The starting design is an 84-residue minibinder with three helices and a short strand. Its target is mitochondrial inner membrane protease subunit 2 from Bursaphelenchus.

Target sequence: MARRLVRKAGKVVGLICLPIAFLDGIGQPALVQGTSMEPTLKGNSSKWYNNDIVWLRKQFIRPHEGDIFVFISPRNERERLIKRVVAEPGERVHWKDSTRFTVPLHHYWVKADNPKCAIDSTYFGAVNIGLMEGKATHVIWPPSRWRKL

Starting design: MFIFIAAARAYLKAAKALLSEDGEDEETRAILRLLKRLVVAILRKLAENTTVVQADGGDDEESEKMLRSYKEASMDAIDAFANE

Predicted complex (target, then binder):
């Protein structure tokens, strides 16, 4: 009796804890809108089911060169942008008429994957880490485009 | 949203199998109802937390409409799952 009850209680605790641990904000879905990350991400439709949906990891994020990040727009705090990190603090980048601009401490240089888009760090400058909200880790929708980023 | 609902179904199926090893009694059924309520709450939170990210810097109104459509469709699917 007592041994069987202890075993069942352990099962119940484990089963309850798994969903709760998931709730601790491991990540969340994000709908992609726009074309600046083509061909990597597709967002050219006004209908959510025709656009890519990505998984954002919000815990333990540190941007590195090559990562795709979501951040608050430096120009508009109500906008969230998605771009690729191409330079880390201390690295030199070409900006405007200078080949010697150095990415400041705690800032990252981001670029659109679509070469026809200019709304990235060449437009608004380096992005402070405090604006970074999450790393896009996977395309999770549509199922035919499921992949690791 | 359907991927997460499928995972929720798999989780509840596994939980039923695990808890019913000694036979299914009233306590087991009550626990499974509680687990379903918990998983439904998590699914609603995922839908609520979903954001729109703009690759181009876009029309806030169009983005809000698309997000609302997604959340409505998601909540409808979650509600249907909850009533199964």
């Amino acid at each position: 009796m007592a041994r069987r009850l202890v075993r069942k209680a352990g099962k119940v605790v484990g089963l309850i804890c798994l969903p709760i641990a998931f709730l601790d904000g491991i990540g969340q879905p994000a709908l992609v809108q726009g074309t600046s990350m083509e061909p990597t991400l597709k967002g050219n439709s006004s209908k959510w089911y025709n656009n890519d949906i990505v998984w954002l990891r919000k815990q333990f994020i540190r941007p590195h060169e090559g990562d795709i990040f979501v951040f608050i727009s430096p120009r508009n705090e109500r906008e969230r942008l998605i771009k690729r990190v191409v330079a880390e603090p201390g690295e030199r980048v070409h900006w405007k008429d200078s080949t010697r601009f150095t990415v400041p401490l705690h800032h990252y240089w981001v670029k659109a994957d679509n070469p026809k888009c200019a709304i990235d760090s060449t437009y608004f400058g380096a992005v402070n880490i405090g604006l970074m909200e999450g790393k896009a880790t996977h395309v999770i929708w549509p199922p035919s485009r499921w992949r690791k980023l | 949203m359907f991927i997460f609902i499928a995972a929720a179904r798999a989780y509840l199926k596994a939980a039923k199998a695990l808890l019913s090893e000694d036979g299914e009694d009233e306590e087991t059924r009550a626990i499974l109802r509680l687990l379903k309520r918990l998983v439904v709450a998590i699914l609603r939170k995922l839908a609520e937390n979903t954001t729109v990210v703009q690759a181009d810097g876009g029309d806030d109104e169009e983005s809000e409409k698309m997000l609302r459509s997604y959340k409505e469709a998601s909540m409808d699917a979650i509600d249907a799952f909850a009533n199964e």

The binder's first two helices cradle a largely hydrophobic target helix, and the acidic loop between them meets that helix's basic end. The binder's strand pairs with target strands around Leu31 and Ile82, while its third helix covers target Leu31 and Trp48. All structures and outcomes here come from computational prediction, not measurement.

Each mutant makes swaps in the baseline, the best binder so far.

## Mutant 1

Problem: What do p.Leu18Gln in the first helix and p.Thr50Tyr just before the strand do?

Solution: Predicted affinity falls sharply. Gln18 makes a backbone hydrogen bond to target Lys11 but gives up leucine's packing against Lys11 and Leu15. Tyr50 keeps target Pro29 but loses Leu31, and binder Thr51 loses its backbone bond to Pro29. Either swap could be responsible.

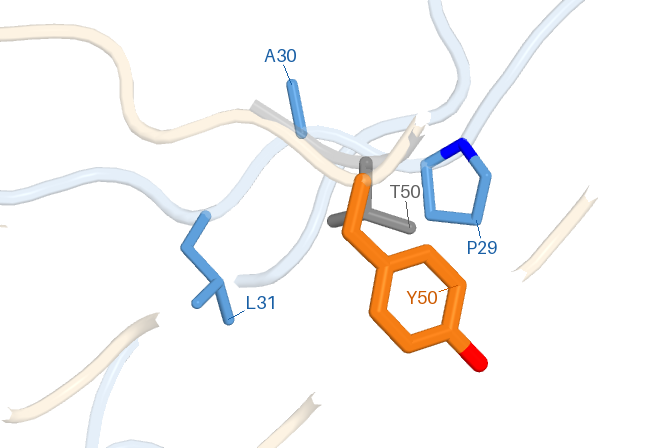
The p.Thr50Tyr swap beside target Pro29, Ala30 and Leu31, with the old side chain gray, the new one orange and target residues blue. Only one of the repeated predictions is pictured each time, with dashes for its possible hydrogen bonds; the discussion ignores those that don't recur across predictions.

## Mutant 2

Problem: How do the loop swaps p.Asp25Asn and p.Gly57Ala fare?

Solution: The mutant ranks about level, and the baseline stays. Neutral Asn25 loses the salt bridge to target Lys8, suggesting that this pairing is dispensable. Ala57, like glycine, only grazes target Glu79.

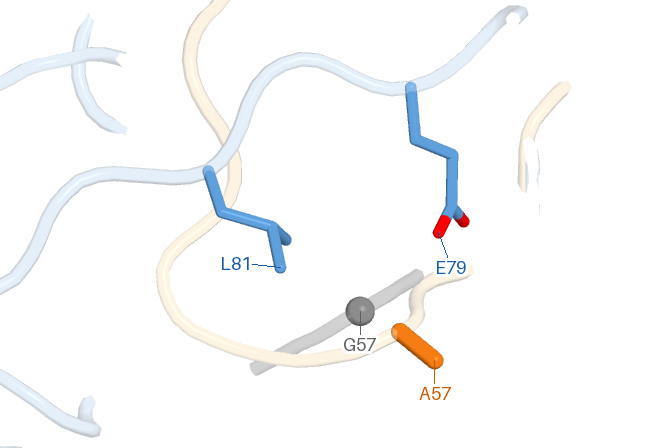
The p.Gly57Ala swap near target Glu79 and Leu81.

## Mutant 3

Problem: What follows from p.Ile42Val in the second helix and p.Thr51Val in the strand?

Solution: The mutant is predicted to bind better and becomes the baseline. Val42 retains isoleucine's contacts with target Pro19, Phe22 and Leu23. Val51 loses a backbone bond to target Pro29 but now rests against Ala30 and Arg80. Replacing a hydroxyl with a methyl may suit this spot while keeping a strand-friendly branched shape, though neither swap is tested alone.

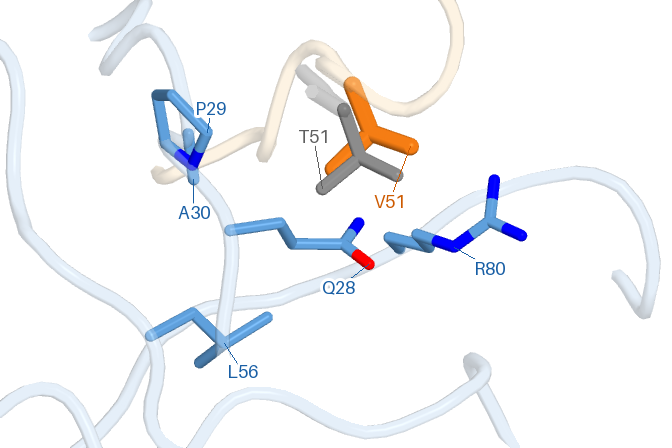
The p.Thr51Val swap among target Pro29, Ala30 and Arg80.

## Mutant 4

Problem: What happens with larger side chains, p.Leu38Tyr in the second helix and p.Val53Ile in the strand?

Solution: This pair ranks lower. Tyr38 adds hydrogen bonds to the backbone of target Ile16 and Ile20, but nearby binder Val42 loses target Pro19 and Phe22. Ile53 trades target Val32 for Leu81. Extra bulk at either site may disturb the surrounding fit.

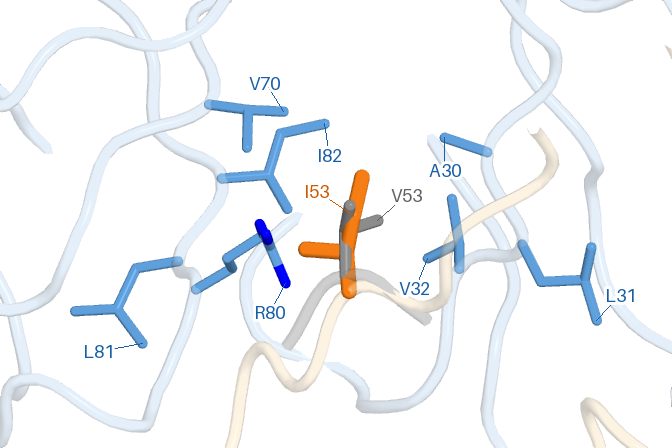
The p.Val53Ile swap among target Val32, Val70, Leu81 and Ile82.

## Mutant 5

Problem: Does p.Asn49Asp, at the end of the second helix, matter?

Solution: Predicted affinity rises, and Asp49 joins the baseline. Both residues lie against target Gln28 and hydrogen-bond to it through their backbone. The added negative charge may help, but the contacts do not explain the gain.

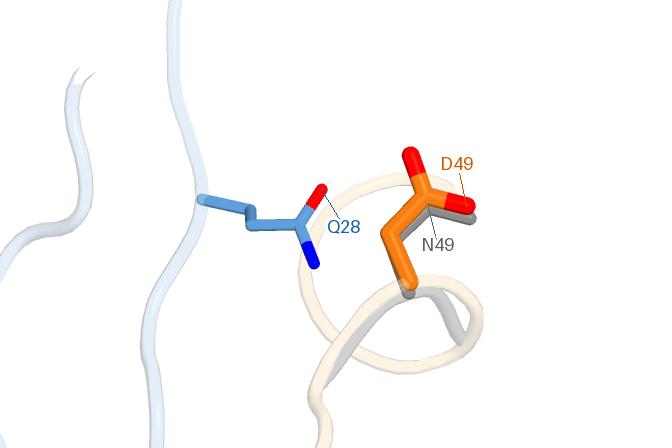
The p.Asn49Asp swap beside target Gln28.

## Mutant 6

Problem: How does p.Val42Ser fare with the strand swap p.Gln54Lys?

Solution: Predicted binding is about unchanged, and neither is kept. Ser42 gives up target Phe22 and Leu23 but hydrogen-bonds to the backbone of Pro19. Lys54 exchanges a hydrogen bond with target Gln33 for a salt bridge with Glu79, preserving the strand pairing. Gains and losses may cancel.

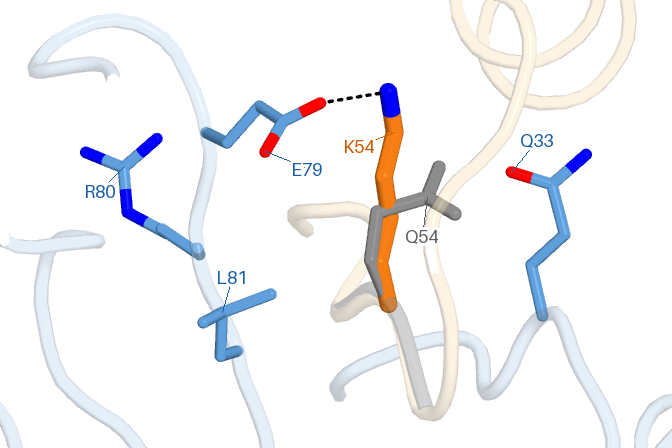
The p.Gln54Lys swap near target Gln33 and Glu79.

## Mutant 7

Problem: What about p.Val42Thr with p.Asp76Lys in the third helix?

Solution: The ranking hardly moves, so the baseline stands. Threonine, shaped like valine, keeps target Phe22 and Leu23 but loses Pro19. Binder position 76 has no lasting target contact with either charge, which may be why the reversal is tolerated.

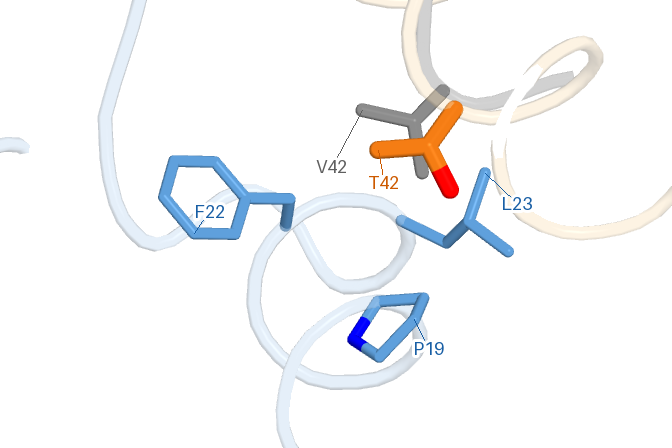
The p.Val42Thr swap beside target Pro19, Phe22 and Leu23.

## Mutant 8

Problem: What comes of removing negative charges with p.Asp22Thr in the first loop and p.Asp60Leu in the third helix?

Solution: Predicted affinity holds steady, and neither swap is retained. Thr22 still touches target Arg4 but loses the baseline's salt bridge to Arg7. Leu60 gives up a bridge to target Arg78 and leans on Glu79. These charge pairs seem to add little, perhaps because water competes for them.

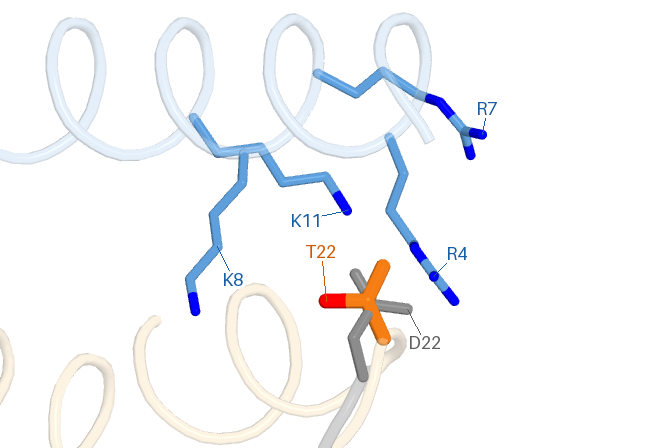
The p.Asp22Thr swap near target Arg4 and Arg7.

## Mutant 9

Problem: What does p.Tyr70Val do in the third helix?

Solution: By the model, this mutant is far less likely to bind. Tyrosine spans target Leu31, Trp48 and Ile53, whereas valine reaches only Trp48. Binder Thr50 also loses target Leu31. This lone swap suggests that the large ring fills a hydrophobic patch and supports neighboring contacts.

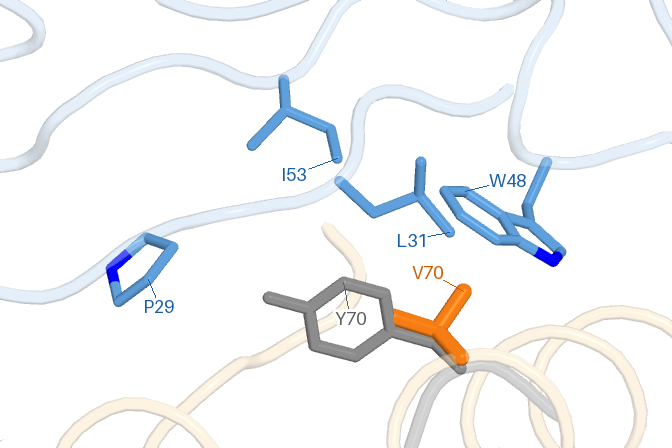
The p.Tyr70Val swap among target Leu31, Trp48 and Ile53.

## Mutant 10

Problem: How do p.Thr50Tyr and p.Val51Tyr fare at the strand's entrance?

Solution: They rank far below the baseline. Tyr50 again loses target Leu31. Tyr51 leaves target Ala30 and reaches Gln28 and Leu56, while binder Leu46 separates from target Trp55. The rings may crowd this junction, though their effects cannot be separated.

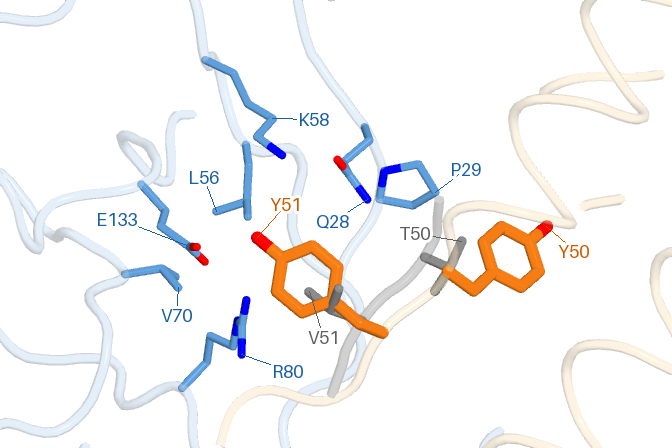
The p.Thr50Tyr and p.Val51Tyr swaps near target Gln28, Pro29, Leu56 and Arg80.

## Mutant 11

Problem: What is the effect of the helix swaps p.Leu18Ile and p.Val42Leu?

Solution: The mutant is predicted to bind worse. Ile18 still meets target Lys11 and Leu15 but lacks the baseline's backbone hydrogen bond to Lys11. Leu42 loses target Pro19, yet Thr42 does so without an evident penalty. Altered branching or bulk is a possible cause, since both positions stay hydrophobic.

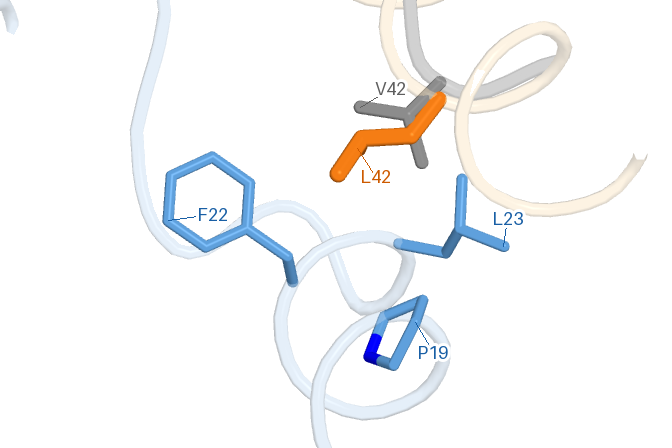
The p.Val42Leu swap beside target Pro19, Phe22 and Leu23.

## Mutant 12

Problem: Does p.Glu21Gln in the first loop change anything?

Solution: By the score it is roughly equal, so Glu21 stays. The salt bridge to target Lys11 becomes a hydrogen bond, apparently an adequate substitute.

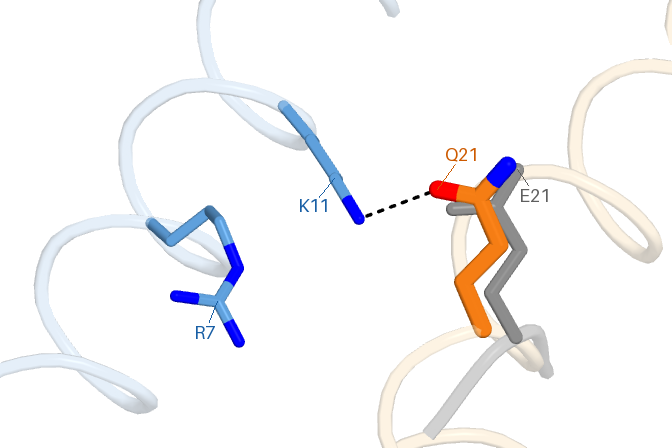
The p.Glu21Gln swap near target Arg7 and Lys11.

## Mutant 13

Problem: What do p.Phe4Asn in the first helix and p.Asp60Asn in the third do?

Solution: Predicted affinity stays about the same, and the baseline is unchanged. Phe4 nestles against target Pro29, Trp55 and Ile140, whereas Asn4 merely brushes Pro29. Asn60 loses the salt bridge to target Arg78. The contacts do not explain why these losses cost so little.

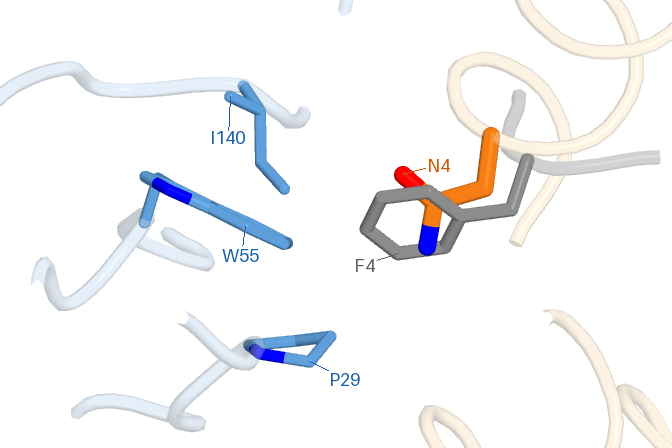
The p.Phe4Asn swap near target Pro29, Trp55 and Ile140.

## Mutant 14

Problem: How do p.Ile3Pro, early in the first helix, and p.Leu46Phe, late in the second, fare?

Solution: The mutant is superior by the score, and both swaps enter the baseline. Binder position 3 shifts from target Trp146 to Trp141; proline is often tolerated in a helix's first turn. Phe46 keeps leucine's target partners, Phe22, Pro29 and Trp55. An aromatic side chain may fit those rings more closely, but either swap could supply the gain.

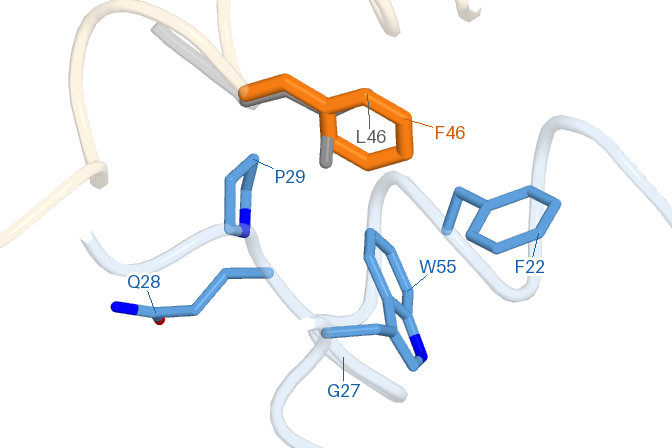
The p.Leu46Phe swap among target Phe22, Pro29 and Trp55.

## Mutant 15

Problem: What happens when p.Thr50Tyr accompanies p.Tyr70Ile?

Solution: Predicted affinity falls. Ile70 keeps target Trp48 but loses Leu31 and Ile53. Tyr50 picks up target Ile53, perhaps partly filling the vacated space, but it too loses Leu31. Poorer coverage of that leucine plausibly contributes.

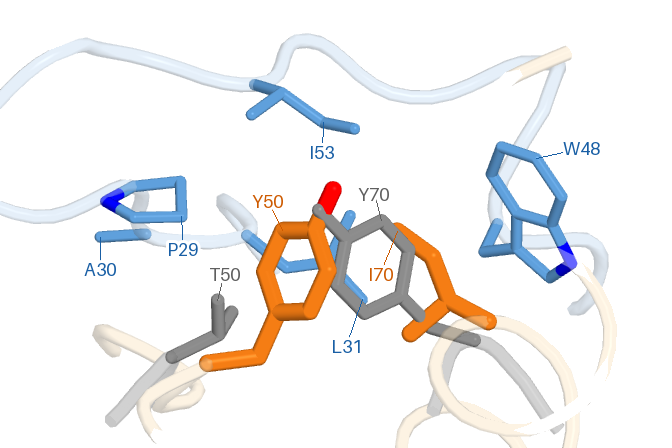
The p.Thr50Tyr and p.Tyr70Ile swaps near target Pro29, Leu31, Trp48 and Ile53.

## Mutant 16

Problem: What does p.Ala15Arg do in the first helix?

Solution: It ranks far lower. Alanine sits against target Leu15, while arginine finds no stable target partner. Farther along the helix, binder Phe4 loses target Pro29, Trp55 and Ile140. A long, charged side chain probably cannot fit this close hydrophobic contact and displaces the helix.

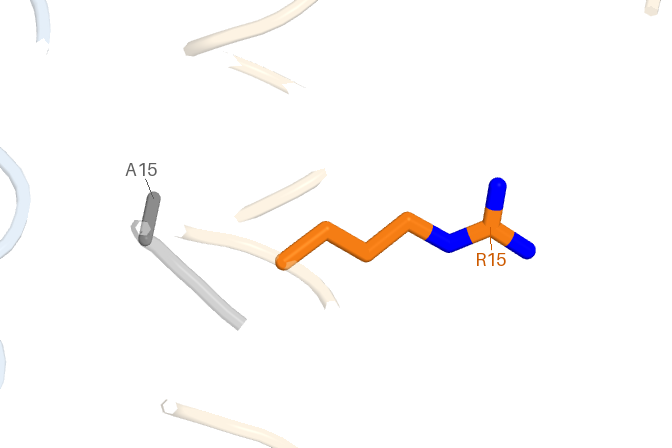
The p.Ala15Arg swap, with the old binder overlaid on the new pose and no target residue near enough to draw.

## What the target favors

The best design is mutant 14, which ranks far above the start and carries p.Ile3Pro, p.Ile42Val, p.Leu46Phe, p.Asn49Asp and p.Thr51Val.

Final design: MFPFIAAARAYLKAAKALLSEDGEDEETRAILRLLKRLVVAVLRKFAEDTVVVQADGGDDEESEKMLRSYKEASMDAIDAFANE

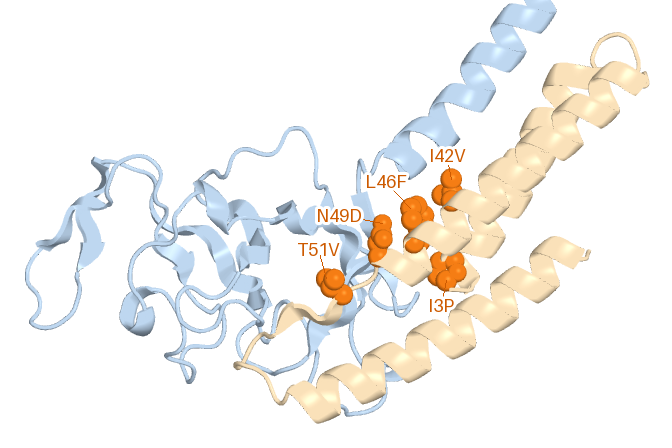
The final complex, with the target pale blue, the binder pale orange and side chains that differ from the start as orange spheres.

The predictions favor strand pairing through binder residues 51 to 55, flanked by well-fitted hydrophobic surfaces. Single swaps give the clearest preferences: large aromatic Tyr70 over target Leu31, Trp48 and Ile53, small Ala15 against target Leu15, and acidic Asp49 beside target Gln28. Paired swaps suggest, less certainly, compact residues at binder positions 42, 50, 51 and 53, leucine at 18 and 38, and Phe46 together with Pro3.

The salt bridges tested appear negotiable, as does the ring of binder Phe4. The predictions disfavor shrinking binder Tyr70 or placing a long, charged residue at 15, and every mutant with tyrosine at 38, 50 or 51 ranks lower, even when it gains new contacts.